# Tuning a nanobody against a Listeria DUF4176 protein

The starting design is a nanobody that sits against a DUF4176 domain-containing protein from Listeria, mainly through CDR1 and CDR2. All structures and effects on binding described here are computed predictions, not measurements.

Target sequence: MNEQLNSTRINKTYLPLGSVVLLKNGQKELMIYGRKQRDTNTNEIYDYSGCLHPEGYIGKEYIIVFNHESIEKVIFEGYKNDNDKKWIEIMNKNLGNN

Starting nanobody: EVQLVESGGGLVQPGRSLTLSCAASGFPVLLVYMGWYRQAPGKQRELVAAIEFPKTDYADSVKGRFTISRDNAKNSIYLQMNSLRPEDTALYYCARVLEGYGEYTADVWGQGTQVTVSS

Modelled complex:
Amino acid sequence: MNEQLNSTRINKTYLPLGSVVLLKNGQKELMIYGRKQRDTNTNEIYDYSGCLHPEGYIGKEYIIVFNHESIEKVIFEGYKNDNDKKWIEIMNKNLGNN
Amino acid sequence: EVQLVESGGGLVQPGRSLTLSCAASGFPVLLVYMGWYRQAPGKQRELVAAIEFPKTDYADSVKGRFTISRDNAKNSIYLQMNSLRPEDTALYYCARVLEGYGEYTADVWGQGTQVTVSS
Repeated sequence: MNEQLNSTRINKTYLPLGSVVLLKNGQKELMIYGRKQRDTNTNEIYDYSGCLHPEGYIGKEYIIVFNHESIEKVIFEGYKNDNDKKWIEIMNKNLGNN
Repeated sequence: EVQLVESGGGLVQPGRSLTLSCAASGFPVLLVYMGWYRQAPGKQRELVAAIEFPKTDYADSVKGRFTISRDNAKNSIYLQMNSLRPEDTALYYCARVLEGYGEYTADVWGQGTQVTVSS
């Protein structure tokens, strides 16, 4: 039954890579460069990893992981195509509900 | 829930050093303006040091003696205070500062940690 997941499946909407966001209680913009990211220290999975905009990746200590619910505003929505949609389906398929 | 918790104050002799710590919860310190303020008895609260990546700033009275820093992994800021003087005696506060309408307003304060510099 690979084509249809059962009713316990979690379906998340993910912003595209390259999206620029502002978090609740934050004043600096973040660019999303990763999705469904595991924090190796806590072993928790977060919806996104971001780097500072416009600085970009300048070291792992400047990376912020966060969930979609922490986003206050989407400044720029990144590039979407059919490959991105397919990847979102894969991410949702593996949210621990198979 | 947003909270700031200071620690590290105490009684020290002139010329000695202290490090103050401020642990933040509920928001990432990297993404906001953070400051250390102090209030001596009978004086107004004054900004001592501030950090808003990539910039730091200091009051003239502490420049060269105090250093503000941030540890993103611990979501904390620090104030390294060297060459302490009796006039540095004060209650030291950590604060988060938010922008609004071209003005910075501290909206979260810790309870403060006392620094006393005396012989």

Numbering runs sequentially along each chain and follows no antibody scheme. The target offers a hydrophobic patch of strand residues, L23, L30, L52 and I64. Beside it lie the N25–K28 loop and the loop residues E55, I58, E61 and Y62.

In the binder's CDR1, L30 rests against target L52, Y62 and I64. Binder L31 meets target L23 and L30 while pairing its backbone with that of target Q27 and K28, and binder V32 lies against target G26 and Q27. From CDR2, F53 nestles among target L52, E55, I58 and Y62, its backbone hydrogen bonded to target K28. Further hydrogen bonds link framework N72 to the backbone of target E61, and the CDR3 backbone at V97 to target Q27.

Each trial edits the template, meaning the best design so far, and is compared with it.

## Trial 1: F53V

Once F53V is introduced, the binder is predicted to hold the target more loosely. The CDR2 phenylalanine spans target L52, E55, I58 and Y62, and a short, branched valine probably cannot cover that surface. The variant has no reliable docked position, so this is an inference from the old contacts. F53 stays.

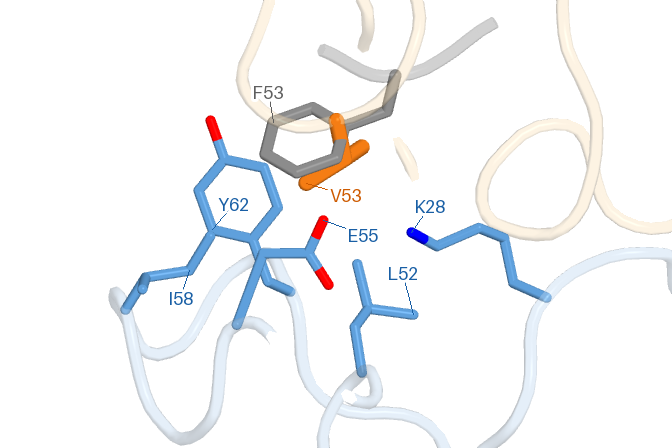
F53V beside target K28, L52, E55, I58 and Y62, with the old side chain in gray, the new one in orange and target residues in blue. Here and below, any dashes link polar atoms that lie close in one sampled model; the discussion ignores those that don't recur across predictions.

## Trial 2: L31D

Put simply, L31D is expected to make the binder stick less tightly. The leucine lies against target L23 and L30, right where the two backbones pair, whereas the aspartate variant cannot be placed with confidence. Stripping water from a carboxylate beside those leucines is likely to be costly. The template is unchanged.

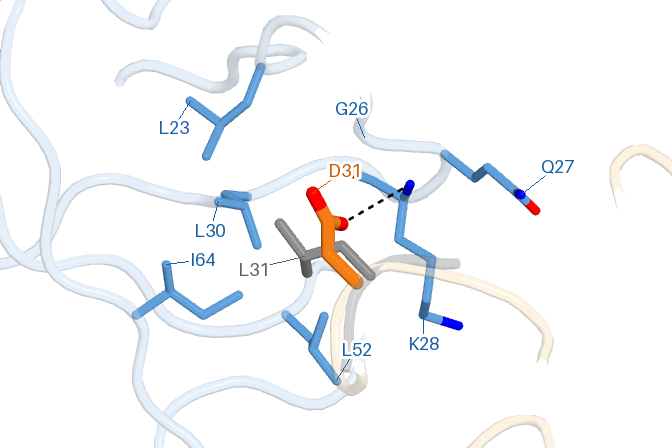
L31D among target L23, Q27, K28, L30, L52 and I64.

## Trial 3: L30F/E99T

With L30F/E99T, the binder is expected to bind far less tightly. Binder L30 fits against target L52, Y62 and I64, while E99 in CDR3 only grazes target Q27. No dependable complex emerges for the variant. A ring may be too bulky for the leucine's place, but the two edits cannot be separated here. Neither is kept.

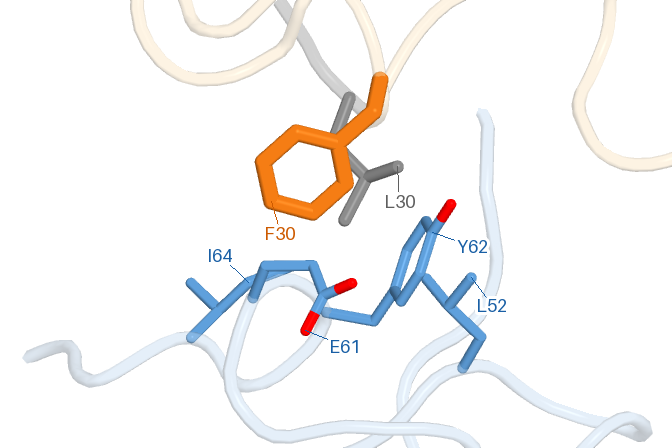
The L30F edit near target L52, E61, Y62 and I64.

## Trial 4: L30D

There is reason to expect that L30D makes binding much weaker. Here position 30 changes alone, and the binder's placement becomes uncertain. Target L52, Y62 and I64 present a largely nonpolar surface, which presumably suits leucine and offers little to compensate a buried charge. The template retains L30.

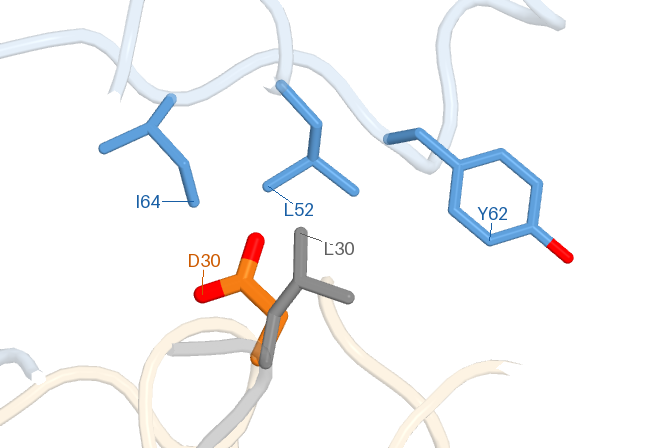
The L30D variant laid onto the earlier design's pose, with target L52, Y62 and I64.

## Trial 5: D57N

For D57N, the predicted consequence for complex formation is essentially nil. Neither aspartate nor asparagine at this CDR2 position makes a lasting contact with the target, which may be why losing the charge matters so little. Binder L31 picks up a contact with target I64, without evident benefit. The edit is not carried forward.

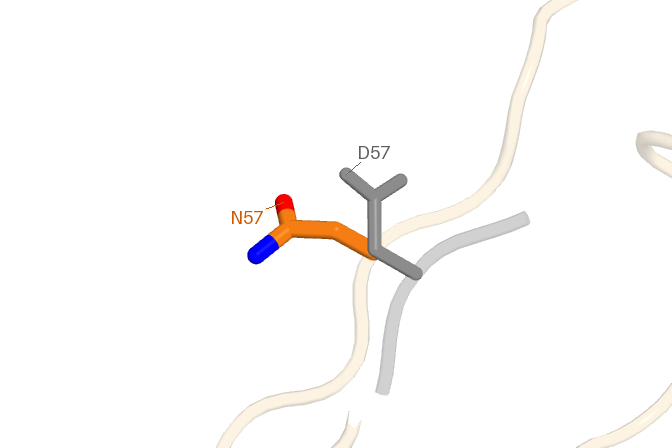
D57N, with no target residue close enough to be drawn.

## Trial 6: L31H

Following L31H, the modelled complex is much less stable. The leucine's fit against target L23 and L30 gives way to no well-defined arrangement. Histidine brings a rigid, polar ring, which may be hard to accommodate so near the backbone pairing with target Q27 and K28. L31 remains.

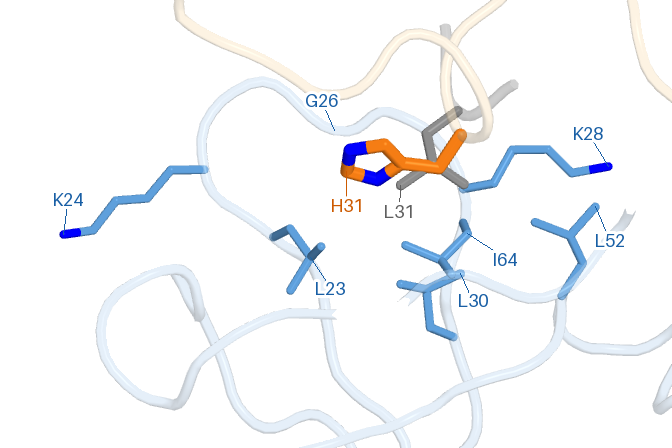
L31H surrounded by target L23, K24, G26, K28, L30, L52 and I64.

## Trial 7: E52L

Once E52L is introduced, the binder is predicted to hold the target more tightly. The CDR2 glutamate has no consistent partner, and the leucine only brushes target Q27 and K28. Meanwhile binder L31 gains packing against target K28 and I64, and binder V32 eases off target Q27.

Since the direct contact is so light, the benefit may come from removing a charge at the edge of the interface or from reseating CDR1. E52L enters the template.

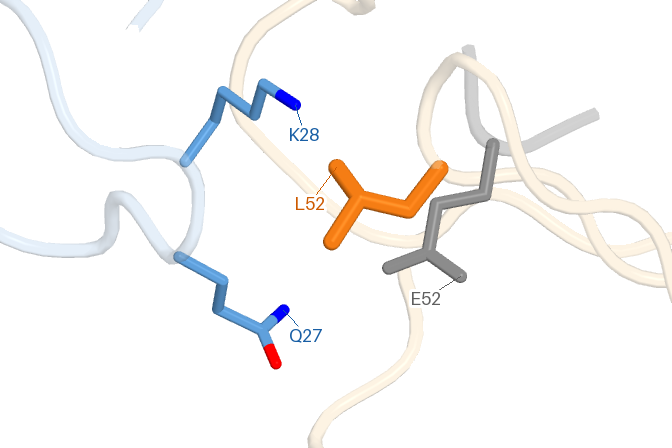
E52L next to target Q27 and K28.

## Trial 8: V32Q/Y33H

In short, V32Q/Y33H is predicted to make the binder stick less tightly. In the template, both CDR1 residues skim the target's N25–Q27 stretch. In the variant, Q32 hydrogen bonds to the backbone of target N25, and the backbone of H33 bonds to target Q27.

These new contacts do not explain the loss. An interface hydrogen bond often just replaces one to water, so it need not be a net gain. Both edits are dropped.

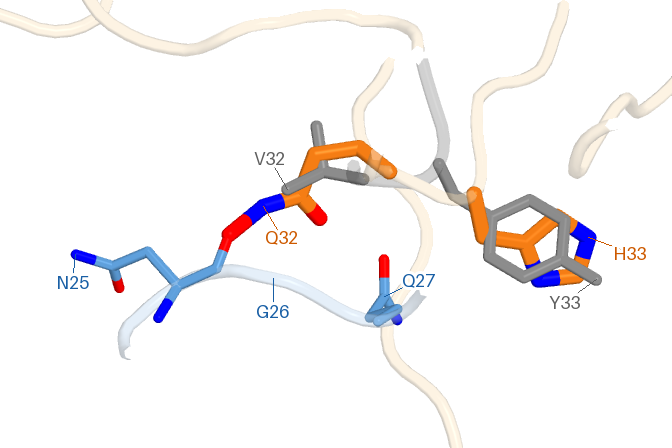
V32Q/Y33H alongside target N25, G26 and Q27.

## Trial 9: L30Y/P54Q

With L30Y/P54Q, binding is expected to be far looser, and the variant finds no convincing position on the target. Tyrosine may crowd the space that binder L30 occupies against target L52, Y62 and I64. Binder P54 makes only glancing contact with target K28 and E55, but proline could help shape CDR2 next to F53. Either edit could be responsible, and the template takes neither.

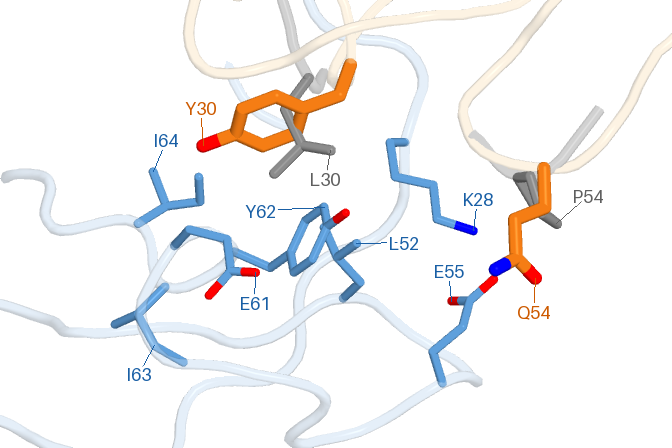
L30Y/P54Q with target K28, L52, E55 and E61 through I64.

## Trial 10: L30T/P54H

There is reason to expect much weaker binding from L30T/P54H. Threonine is shorter and more polar than leucine, so it may cover target L52, Y62 and I64 poorly. The proline near target K28 and E55 is again lost at the same time, and without a trustworthy docked structure the cause stays open. The template stands.

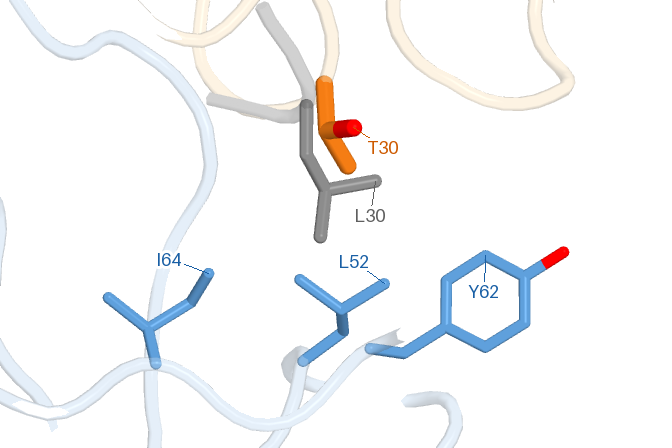
The L30T edit facing target L52, Y62 and I64.

## Trial 11: F53K

For F53K, the computed consequence is a large loss in complex formation. Lysine could in principle pair with target E55, but no reliable binding mode appears. The phenylalanine also contacts target L52, I58 and Y62, and a flexible, charged chain is probably a poor substitute for its flat, nonpolar face. F53 is retained.

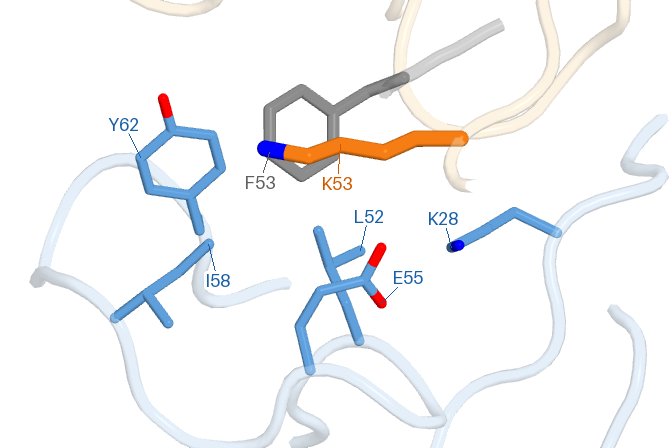
F53K amid target K28, L52, E55, I58 and Y62.

## Trial 12: V97L/L98R

Following V97L/L98R, the complex is predicted to be more stable. In CDR3, L97 keeps the backbone hydrogen bond that valine makes to target Q27. R98 lightly touches target N25 as well as Q27, which the old leucine already grazes.

Such small differences do not really account for the gain. Arginine may suit this polar edge better, or L97 may support the loop, but neither is tested alone. Both join E52L in the template.

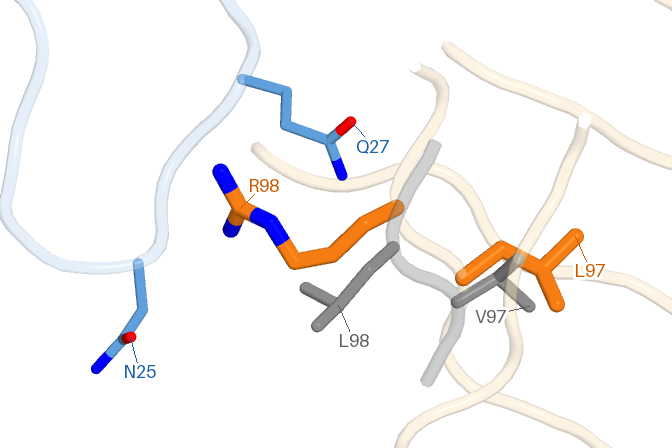
V97L/L98R near target N25 and Q27.

## Trial 13: L31F/R98H

Once L31F/R98H is introduced, the binder is expected to hold the target far more loosely. Binder L31 now sits among target L23, K28, L30 and I64, whereas R98 is peripheral, near target N25 and Q27. The variant's contacts cannot be assigned with confidence. Crowding by a ring at position 31 would agree with L31H, though R98H may also contribute. Both edits are discarded.

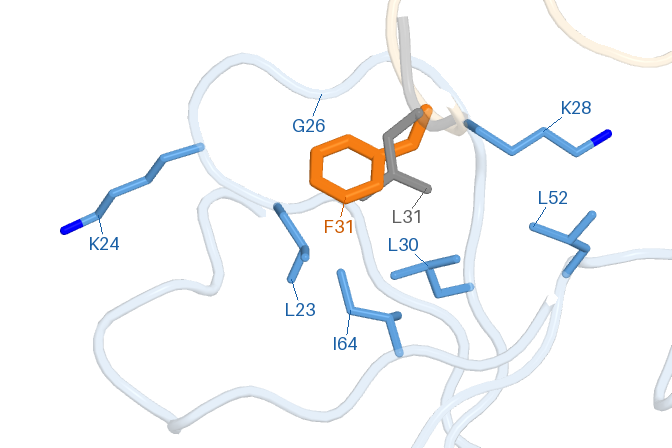
The L31F edit among target L23, K24, G26, K28, L30, L52 and I64.

## Trial 14: F53R

Put simply, F53R is predicted to make the binder stick much less tightly. As with lysine, no clear docking replaces the ring's fit against target L52, E55, I58 and Y62. Arginine has reach and a planar tip, so its result suggests that size is not enough and that this site also prefers a nonpolar surface. The template keeps F53.

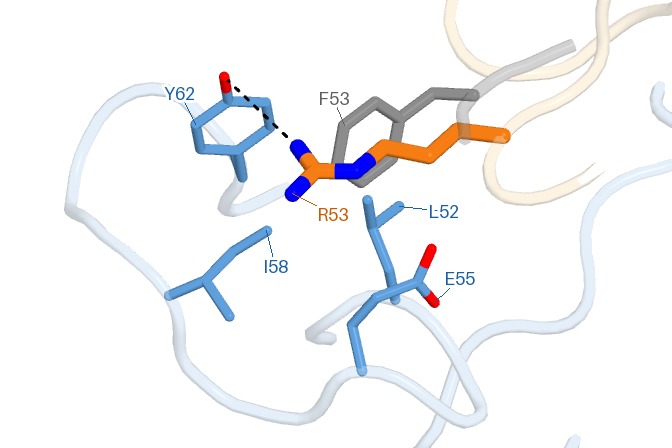
F53R beside target L52, E55, I58 and Y62.

## Trial 15: L31N

With L31N, the binder is expected to bind about as tightly as before. Asparagine preserves the backbone pairing with target Q27 and K28 and the contact with I64, but gives up packing against target L23, K28 and L30. Elsewhere, binder P28 reaches target I64, binder L30 meets target I63, and binder N72 bonds to the backbone of that same I63.

Those additions may offset the loss. Position 31 apparently tolerates a neutral polar side chain of roughly leucine's shape, which points to charge as the trouble with aspartate. The template stays with L31.

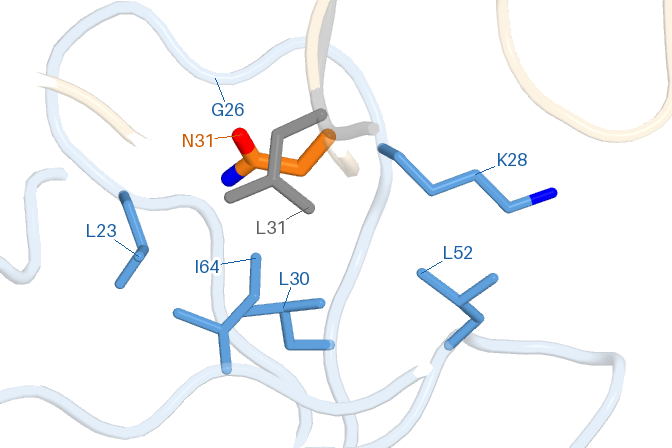
L31N with target L23, G26, K28, L30, L52 and I64.

## Trial 16: P28F

There is reason to expect that P28F makes binding stronger. In the template this CDR1 proline has no persistent target contact, whereas phenylalanine lies against target I64, plausibly extending coverage of the hydrophobic patch. Binder V32 also settles against target G26 and Q27. The backbone of binder Y33 gains a hydrogen bond to target Q27, while the backbone of binder E99 loses one. Removing the proline may help CDR1 adjust in this way. P28F is kept.

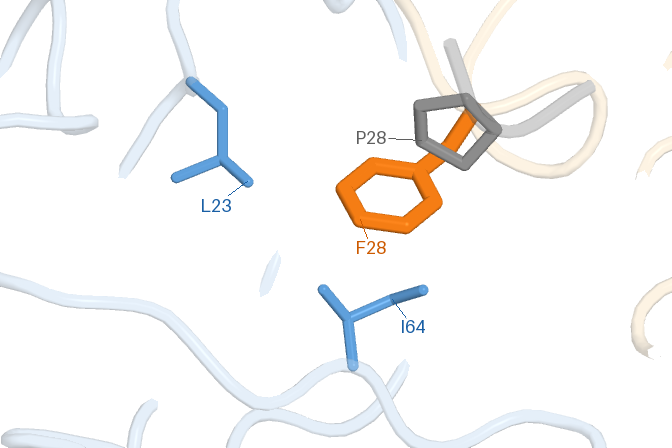
P28F near target L23 and I64.

## The resulting design

The best design carries P28F/E52L/V97L/L98R. It is predicted to bind far more tightly than the starting nanobody, although confidence in its modelled interface is only moderate.

Final nanobody: EVQLVESGGGLVQPGRSLTLSCAASGFFVLLVYMGWYRQAPGKQRELVAAILFPKTDYADSVKGRFTISRDNAKNSIYLQMNSLRPEDTALYYCARLREGYGEYTADVWGQGTQVTVSS

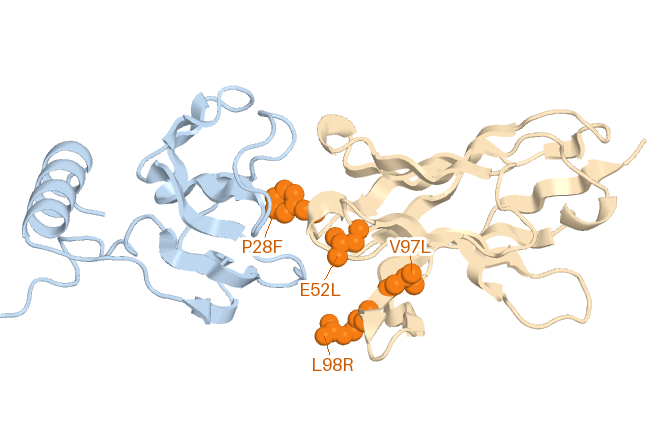
The whole final complex, with the target in pale blue, the binder in pale orange and the side chains that differ from the start as orange spheres.

## What this target wants from a binder

The predictions favor a binder that covers the target's hydrophobic patch while making backbone hydrogen bonds to target Q27 and K28. Binder positions 30, 31 and 53 carry the interface. Position 30 does best with leucine against target L52, Y62 and I64. Position 31 suits a neutral, medium-sized side chain without a ring, either leucine or asparagine. Position 53 prefers phenylalanine's broad, nonpolar face against target L52, I58 and Y62.

Around that core, the predictions favor phenylalanine at binder position 28 to reach target I64, leucine over glutamate at binder position 52, and L97 with R98 as a pair in CDR3.

They argue against aspartate at binder positions 30 and 31, histidine at 31, and a small or positively charged residue at 53. Aromatic rings or threonine at 30, phenylalanine at 31 and replacement of P54 also look unfavorable, though each appears only alongside another edit. Extra hydrogen bonds are no guarantee either: V32Q/Y33H adds them at the target's N25–Q27 stretch and is still predicted to weaken binding.